# Fitting a nanobody to the helical face of a phage connector protein

The site on this target, a phage gp6-like head-tail connector protein from Bacillota, posed a problem of mixed chemistry. Its helices displayed aliphatic and aromatic side chains among acidic and other polar groups. A binder had to cover nonpolar surface while leaving the polar groups with either water or a partner.

The target sequence was: MKISDVTIDDLKEYAHVYHNEDDKLFTSILAAGKSYIKGYTGLSIEKMDELEDITIVLFVLSNEMYDNRTFSVQDDKVNFVVKSILDMHSINLL

The starting nanobody (VHH) was: QVQLQESGGGLVQPGGSLRLSCAASGTTISGDLMGWYRQAPGKERELVASIFDYGYTLYAESVEGRFTISRDNVKNTLYLQMNSLKPEDTAMYYCRDLLAASWGQGTQVTVSS

Modelled complex:
Amino acid sequence: MKISDVTIDDLKEYAHVYHNEDDKLFTSILAAGKSYIKGYTGLSIEKMDELEDITIVLFVLSNEMYDNRTFSVQDDKVNFVVKSILDMHSINLL
Amino acid sequence: QVQLQESGGGLVQPGGSLRLSCAASGTTISGDLMGWYRQAPGKERELVASIFDYGYTLYAESVEGRFTISRDNVKNTLYLQMNSLKPEDTAMYYCRDLLAASWGQGTQVTVSS
Repeated sequence: MKISDVTIDDLKEYAHVYHNEDDKLFTSILAAGKSYIKGYTGLSIEKMDELEDITIVLFVLSNEMYDNRTFSVQDDKVNFVVKSILDMHSINLL
Repeated sequence: QVQLQESGGGLVQPGGSLRLSCAASGTTISGDLMGWYRQAPGKERELVASIFDYGYTLYAESVEGRFTISRDNVKNTLYLQMNSLKPEDTAMYYCRDLLAASWGQGTQVTVSS
């Protein structure tokens, strides 16, 4: 799955959310997650679509943000997964 | 330390099937974020499939509908069922535990007539 093809319905399915009351929150989380990944890696959206393991990061970040109702990551395991994938692809090493 | 051992690779004709296995030791894969990657000669490693906690799965677009990732928590084993194999699927296949950032040694899959 390419990162640009991810919808809030995909994020809701992963989070086991089957109602629409949080759709505005999921829309914000989707945008924030993509922006975080783009800022971290320095990659274009087109390049990110070629690196489909980056999509794993969006799901992991989005679920953490939803569970905590925040746009920050506090779970050490979530941080580790995010860094281990994004550092493989980042051009912002400096 | 987590140790991962892939098996089940081999030579197969186009349209054939293989099932890859990844045996884990030093951890359990229950509830873990696991994945299969592949690397063709002269290319970067790319994601093939991942399995999240709860059993949610994510596939590369190039393999969706043909490959199935699964795990057996009793055997502590990750699987990749590969159907309708194409020459473009020829690669070294690697198991990965994303929570431990560990890789297996790889198993070769060759799709050739």

All structures and changes in binding described here were computed, and none was checked by measurement. Residues are numbered sequentially along each chain, not by an antibody scheme. Each trial was made from, and compared with, the best design up to that point, called the parent sequence.

In the starting model, the binder's second complementarity-determining region (CDR2) lay over target Tyr14, Ile56 and Phe59, while CDR3 met target Phe80, Val81 and Ile85. From the binder's framework, Tyr37 hydrogen-bonded to target Asp53, and Glu61 formed a salt bridge with target Lys2.

## The CDR2 strand and the base of CDR3

Trial 1, L58F/Y59F, was disfavored by the calculation. Binder Leu58 had nestled among target Met1, Thr55, Ile56 and Phe59, whereas phenylalanine kept only Thr55 and Ile56. Binder Leu33 and Ser50 also lost target Ile56. Binder position 59 retained its backbone hydrogen bond to target Met1, so a poorly fitting ring at 58 seemed the likelier cause, although the changes were not separated.

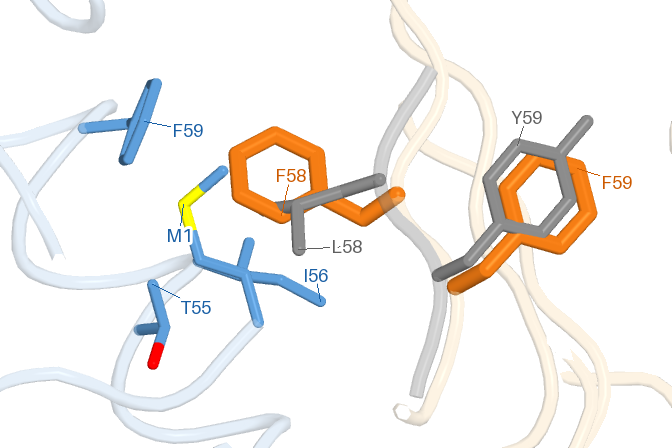
L58F/Y59F is shown with old side chains in gray, new ones in orange, and target Met1, Thr55, Ile56 and Phe59 in blue. These views use one predicted model apiece and draw its polar contacts as dashes; the description keeps to bonds found in a majority of the models.

Trial 2, R96H, left computed binding about the same. Arg96, at the base of the binder's CDR3, had only grazed target Ser84, Ile85 and Met88, and histidine found no stable contact. There was apparently little to lose, and the change was not kept.

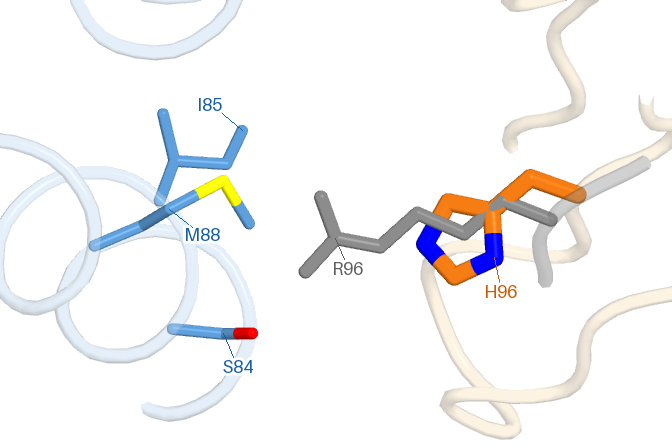
R96H is shown beside target Ser84, Ile85 and Met88.

## The CDR2 tip around target Tyr14 and His16

In trial 3, Y54K, computed binding went up. Lysine rested against target His16 as tyrosine had, and binder Glu61 gained packing against target Lys2. A flexible, positive side chain may have suited this generally acidic target, but no new salt bridge appeared, and the contacts did not clearly explain the gain. Y54K entered the parent sequence.

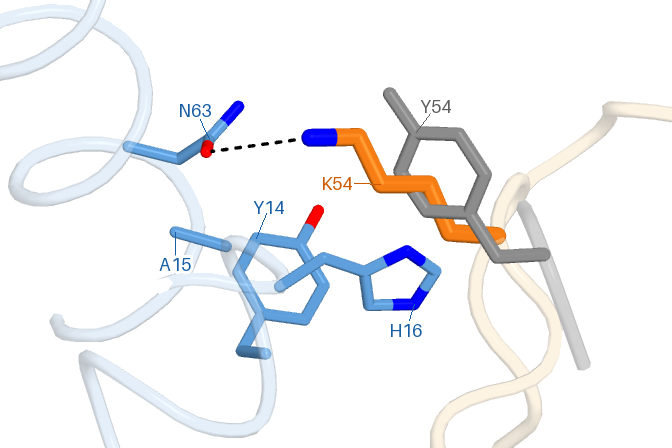
Y54K is shown near target Tyr14, Ala15, His16 and Asn63.

Trial 4, F52V/D53L, was predicted to be damaging. Binder Phe52 had spanned target Tyr14, Ile56 and Phe59, and the shorter valine no longer reached Phe59. Leucine replaced the hydrogen bond from binder Asp53 to target Tyr14 with simple packing, while contacts shifted in CDR1 and CDR3. Either the missing ring or the missing polar bond could have been responsible.

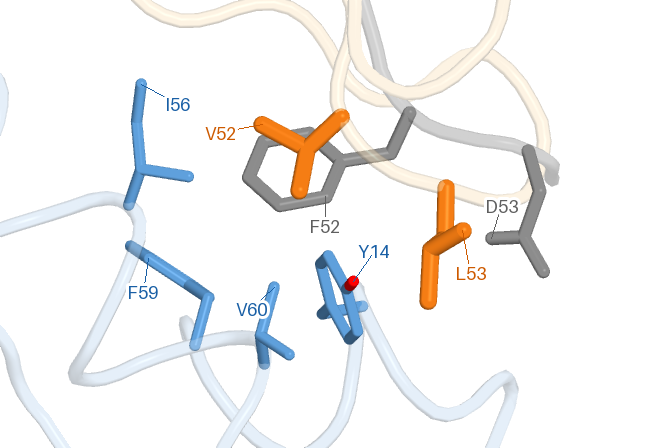
F52V/D53L is shown with target Tyr14, Ile56, Phe59 and Val60.

With F52Y/R96Q in trial 5, computed binding went down. Tyrosine at binder position 52 kept target Tyr14 but lost Ile56 and Phe59, and binder Leu33 and Ser50 also came away from target Ile56. Glutamine gave up a hydrogen bond that binder Arg96 made to target Ser84 in this parent sequence. A hydroxyl is costly to bury without a partner, which may have displaced the ring from its nonpolar seat.

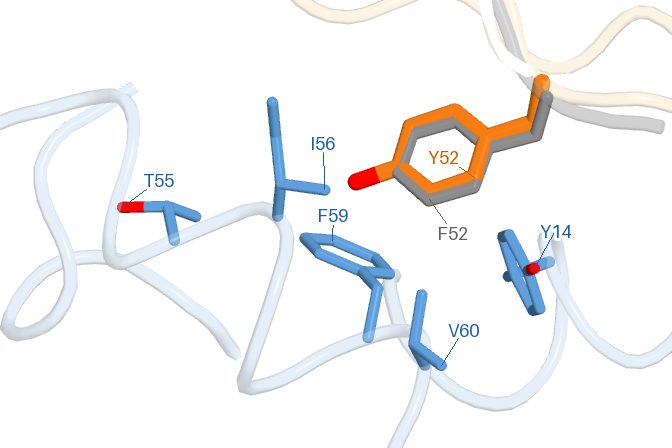
F52Y is shown with target Tyr14, Thr55, Ile56, Phe59 and Val60.

## CDR3 along the target's C-terminal helix

Trial 6, A101N, was predicted to be tolerated, with no real gain, and was not kept. Asparagine lay against target Phe80 just as alanine had, while binder Leu98 traded target Val81 for Ile56. The added amide found no hydrogen bond to the target, which may be why it brought nothing.

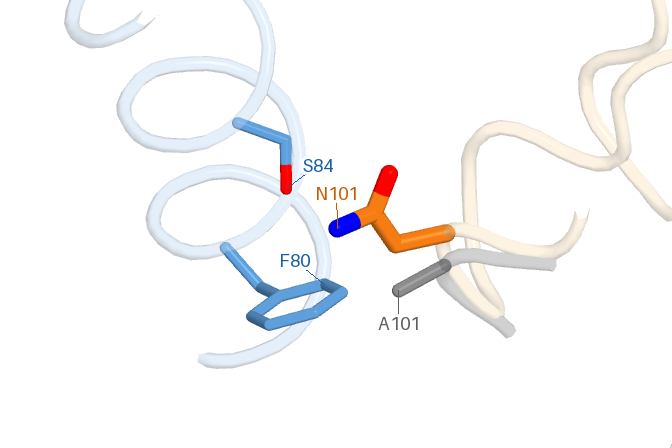
A101N is shown beside target Phe80 and Ser84.

Trial 7, R96S, made little difference to computed binding. Serine lost the hydrogen bond to target Ser84, and binder Leu98 slipped off target Val81 and Ile85. Arginine stayed in the parent sequence, but its bond appeared dispensable, pointing to F52Y as the likelier problem in trial 5.

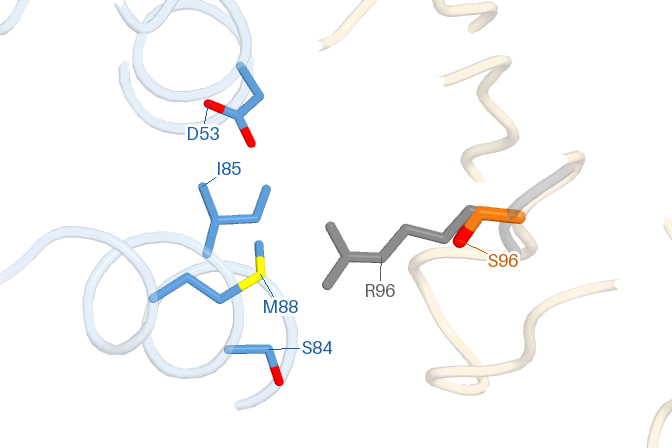
R96S is shown with target Asp53, Ser84, Ile85 and Met88.

## The loops flanking target Ile56

Trial 8 combined F52V/K54W, and the calculation disfavored the pair. Valine held only target Tyr14, giving up Ile56 and Phe59. Tryptophan kept target His16 and added Tyr14. As in trial 4, valine at 52 accompanied a predicted loss, suggesting that extra bulk at the loop tip could not replace a ring on the nonpolar patch.

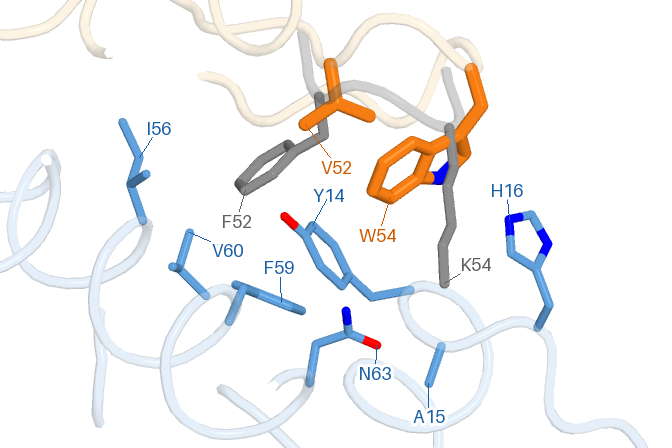
F52V/K54W is shown with target Tyr14, Ala15, His16, Ile56, Phe59, Val60 and Asn63.

Trial 9 combined L98F/A100S and was predicted to be advantageous. Binder Leu98 had touched target Val81 and Ile85; phenylalanine kept both and extended to Ile56. Serine at 100 brushed target Phe80, where alanine had made no lasting contact. Binder Arg96 lost its bond to target Ser84, and binder Leu99 left target Val81. A larger ring bridging nonpolar side chains on neighboring helices was a plausible explanation, though neither change was tested alone. Both were carried forward.

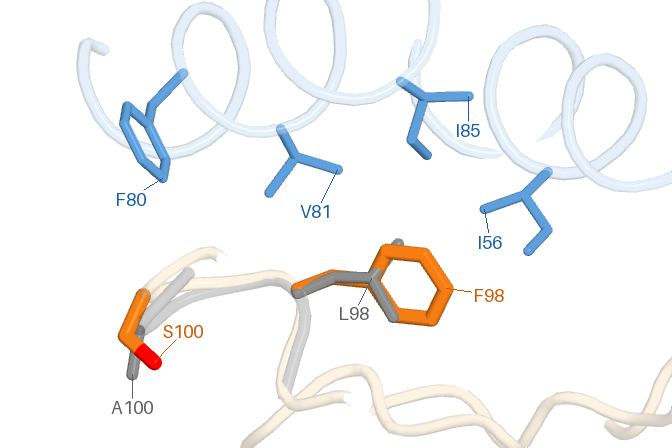
L98F/A100S is shown with target Ile56, Phe80, Val81 and Ile85.

## The CDR2 strand across target Met1 and Phe59

In trial 10, Y56F/L58Y, computed binding went down sharply. Phenylalanine at 56 lost target Glu13. Tyrosine at 58 kept leucine's partners and added hydrogen bonds to target Glu52 and the Met1 backbone. However, the bonds from binder Tyr59 to target Met1 and from binder Asp53 to target Tyr14 disappeared, and binder Glu61 came near the like-charged target Glu52. The new bonds seemingly came at the expense of the surrounding fit.

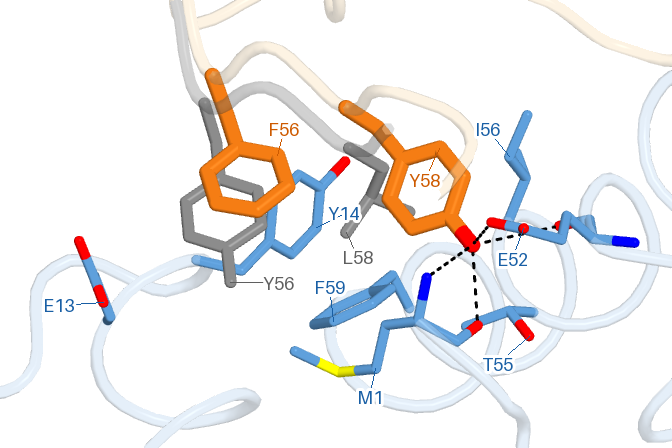
Y56F/L58Y is shown with target Met1, Glu13, Tyr14, Glu52, Thr55, Ile56 and Phe59.

Trial 11, Y56D/F98W, was strongly disfavored by the calculation. Aspartate kept target Tyr14 and hydrogen-bonded to His16, but surrendered tyrosine's contacts with Glu13 and Phe59. Binder Asp53 also lost its bond to target Tyr14. In CDR3, tryptophan touched the same residues as phenylalanine. Replacing a ring with an acid near target Glu13 looked the more costly change, although crowding by tryptophan could not be excluded.

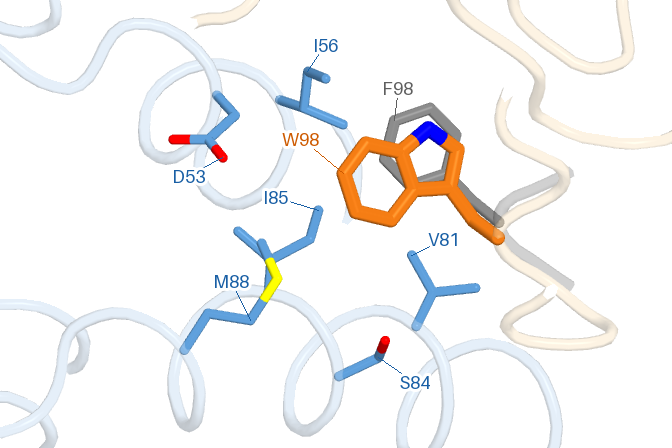
F98W is shown with target Asp53, Ile56, Val81, Ser84, Ile85 and Met88.

The single change in trial 12, L58S, was predicted to be severely damaging. Leucine had filled the space among target Met1, Thr55, Ile56 and Phe59, whereas serine scarcely reached Met1. Binder Leu47 also lost target Glu52. Here the effect could be assigned to one position, where a small polar side chain probably left nonpolar surface uncovered.

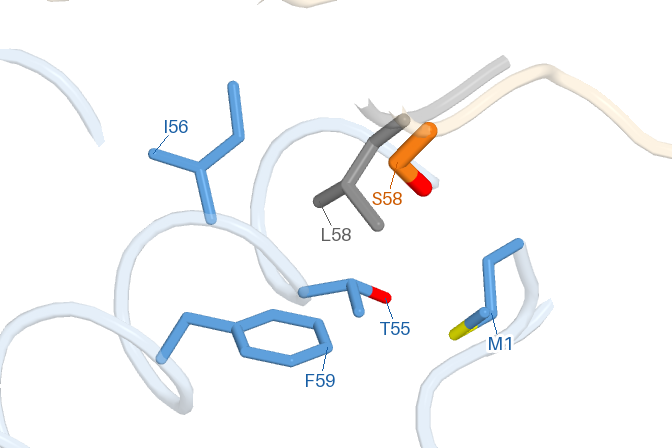
L58S is shown with target Met1, Thr55, Ile56 and Phe59.

Trial 13, F52I/L58S, sent computed binding far down. Serine again made only glancing contact with target Met1, and isoleucine kept target Tyr14 and Phe59 but lost Ile56. Because L58S alone had produced a large predicted loss, the pair revealed little about isoleucine at 52.

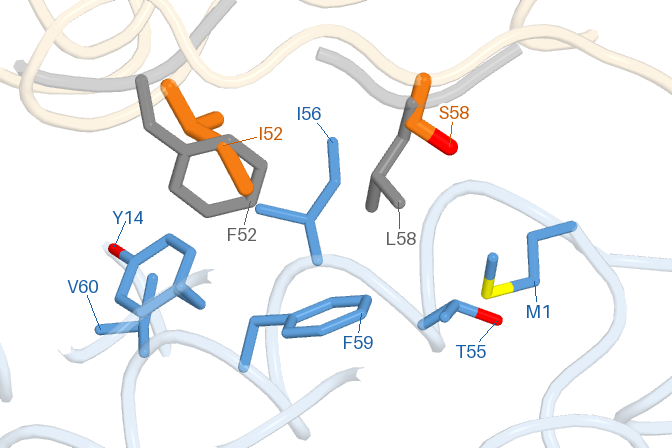
F52I/L58S is shown with target Met1, Tyr14, Thr55, Ile56, Phe59 and Val60.

Trial 14 tested Y56F alone, which was neutral in the calculation and was not kept. Phenylalanine preserved the packing against target Glu13, Tyr14 and Phe59, suggesting that the ring mattered more than the hydroxyl. This also implicated L58Y, alone or through the pairing, in the result of trial 10.

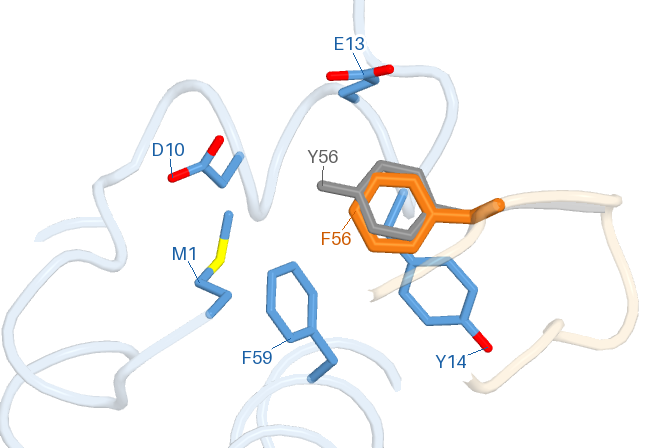
Y56F is shown with target Met1, Asp10, Glu13, Tyr14 and Phe59.

## From the target's His16 loop to its Ile56 patch

After K54R in trial 15, computed binding was essentially unchanged. In this parent sequence, binder Lys54 only skimmed target Tyr14, Ala15, His16 and Asn63, while arginine settled against His16. The two long cations appeared interchangeable at this edge, and lysine remained.

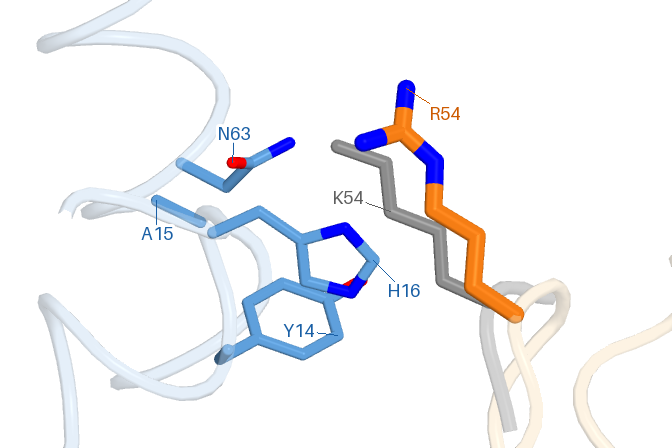
K54R is shown near target Tyr14, Ala15, His16 and Asn63.

Trial 16, S50N/F52H, was heavily disfavored by the calculation. Binder Ser50 and Phe52 had both rested on target Ile56, but the variant could not be placed reliably, so its contacts were unknown. An amide and an imidazole may have been too polar for this patch.

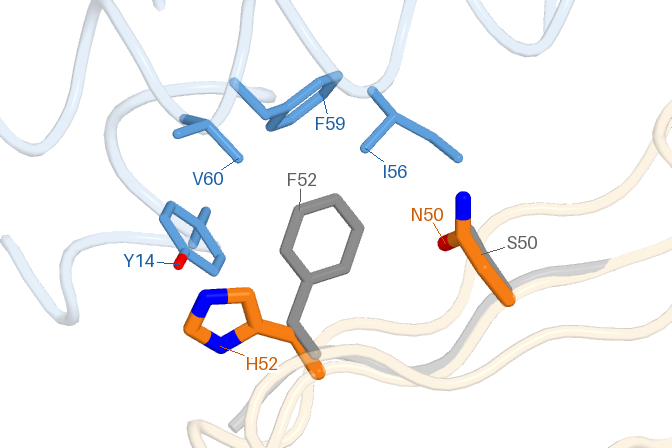
S50N/F52H is shown laid onto the parent sequence's pose, with target Tyr14, Ile56, Phe59 and Val60.

Trial 17, L33I in CDR1, was predicted to be tolerated without benefit and was not adopted. Leucine had packed against target Ile56, whereas isoleucine lightly touched Ile56, Val60 and Val81. Binder Phe52 gained target Val60 and binder Lys54 gained target Tyr14, perhaps offsetting the looser fit.

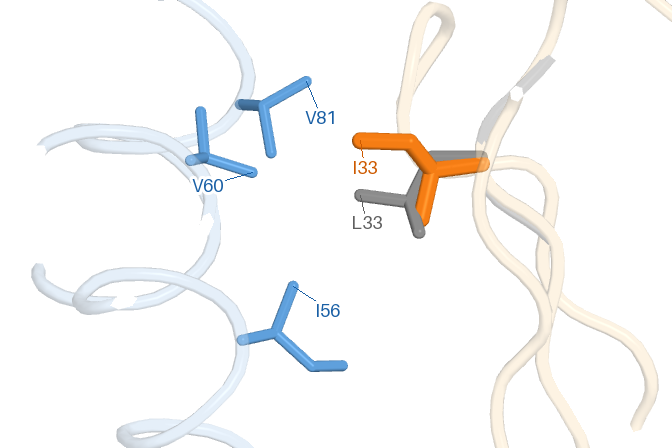
L33I is shown beside target Ile56, Val60 and Val81.

For S50V/Y56G in trial 18, computed binding went down. Valine kept serine's contact with target Ile56, but glycine had no side chain to lay against target Glu13, Tyr14 and Phe59. Binder Leu33 and Phe52 lost target Ile56, and binder Asp53 lost its hydrogen bond. Removing the ring may have loosened CDR2, though valine could have contributed.

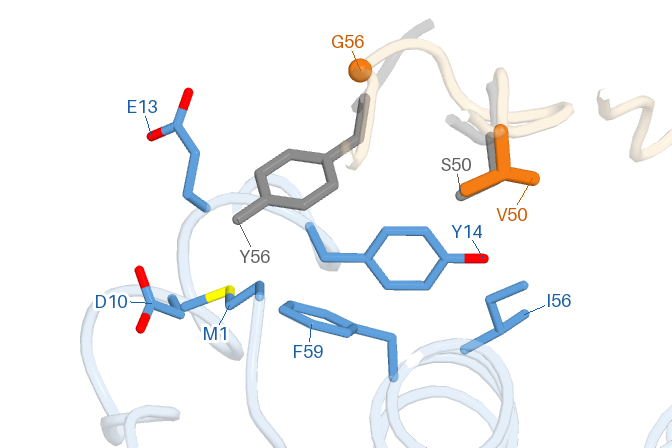
S50V/Y56G is shown with target Met1, Asp10, Glu13, Tyr14, Ile56 and Phe59.

Trial 19, L58I, left computed binding about level, and leucine was retained. Isoleucine kept target Met1, Thr55 and Ile56 while losing Phe59. That contact alone thus seemed expendable, provided an aliphatic side chain of similar volume filled the space.

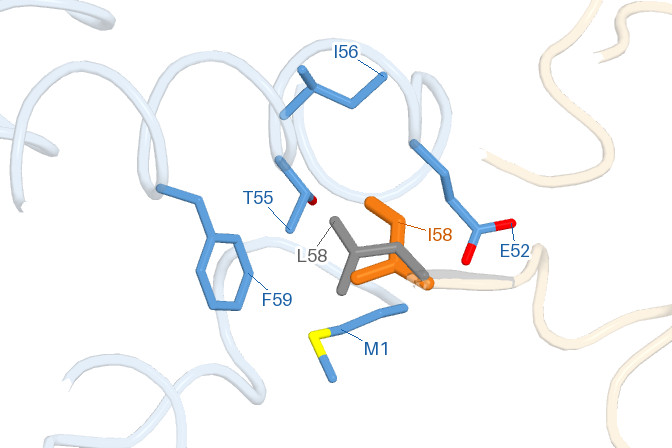
L58I is shown with target Met1, Glu52, Thr55, Ile56 and Phe59.

## The whole interface

The best design carried Y54K/L98F/A100S. The calculation strongly favored it over the start, and its interface was modelled with moderate confidence.

Its sequence was: QVQLQESGGGLVQPGGSLRLSCAASGTTISGDLMGWYRQAPGKERELVASIFDKGYTLYAESVEGRFTISRDNVKNTLYLQMNSLKPEDTAMYYCRDFLSASWGQGTQVTVSS

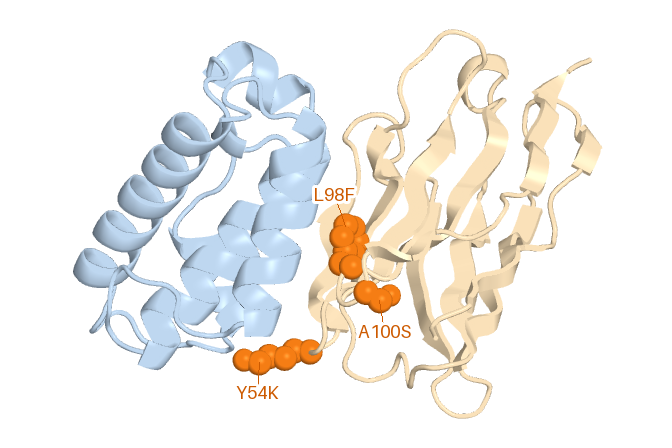
The final complex is shown with the target in pale blue, the binder in pale orange, and the Y54K/L98F/A100S side chains as orange spheres.

The predictions favored a binder that covered target Ile56 and its neighbors with closely fitted nonpolar side chains. The clearest requirement was a medium aliphatic residue, leucine or isoleucine, at binder position 58. Phenylalanine was preferred at 52, against target Tyr14, Ile56 and Phe59, although every replacement came with another change. Binder position 56 suited either tyrosine or phenylalanine. Phenylalanine at 98, introduced with serine at 100, linked target Ile56 to Val81 and Ile85.

At the edge, the predictions favored lysine or arginine at binder position 54 and were indifferent to the single changes tried at 33, 96 and 101. The best design also retained the polar links made by binder Tyr37, Asp53, Tyr59 and Glu61. The calculations argued against serine at binder position 58 and, less directly, against rings at 58, smaller or more polar residues at 52, and loss of the ring at 56, even when a replacement offered a new hydrogen bond.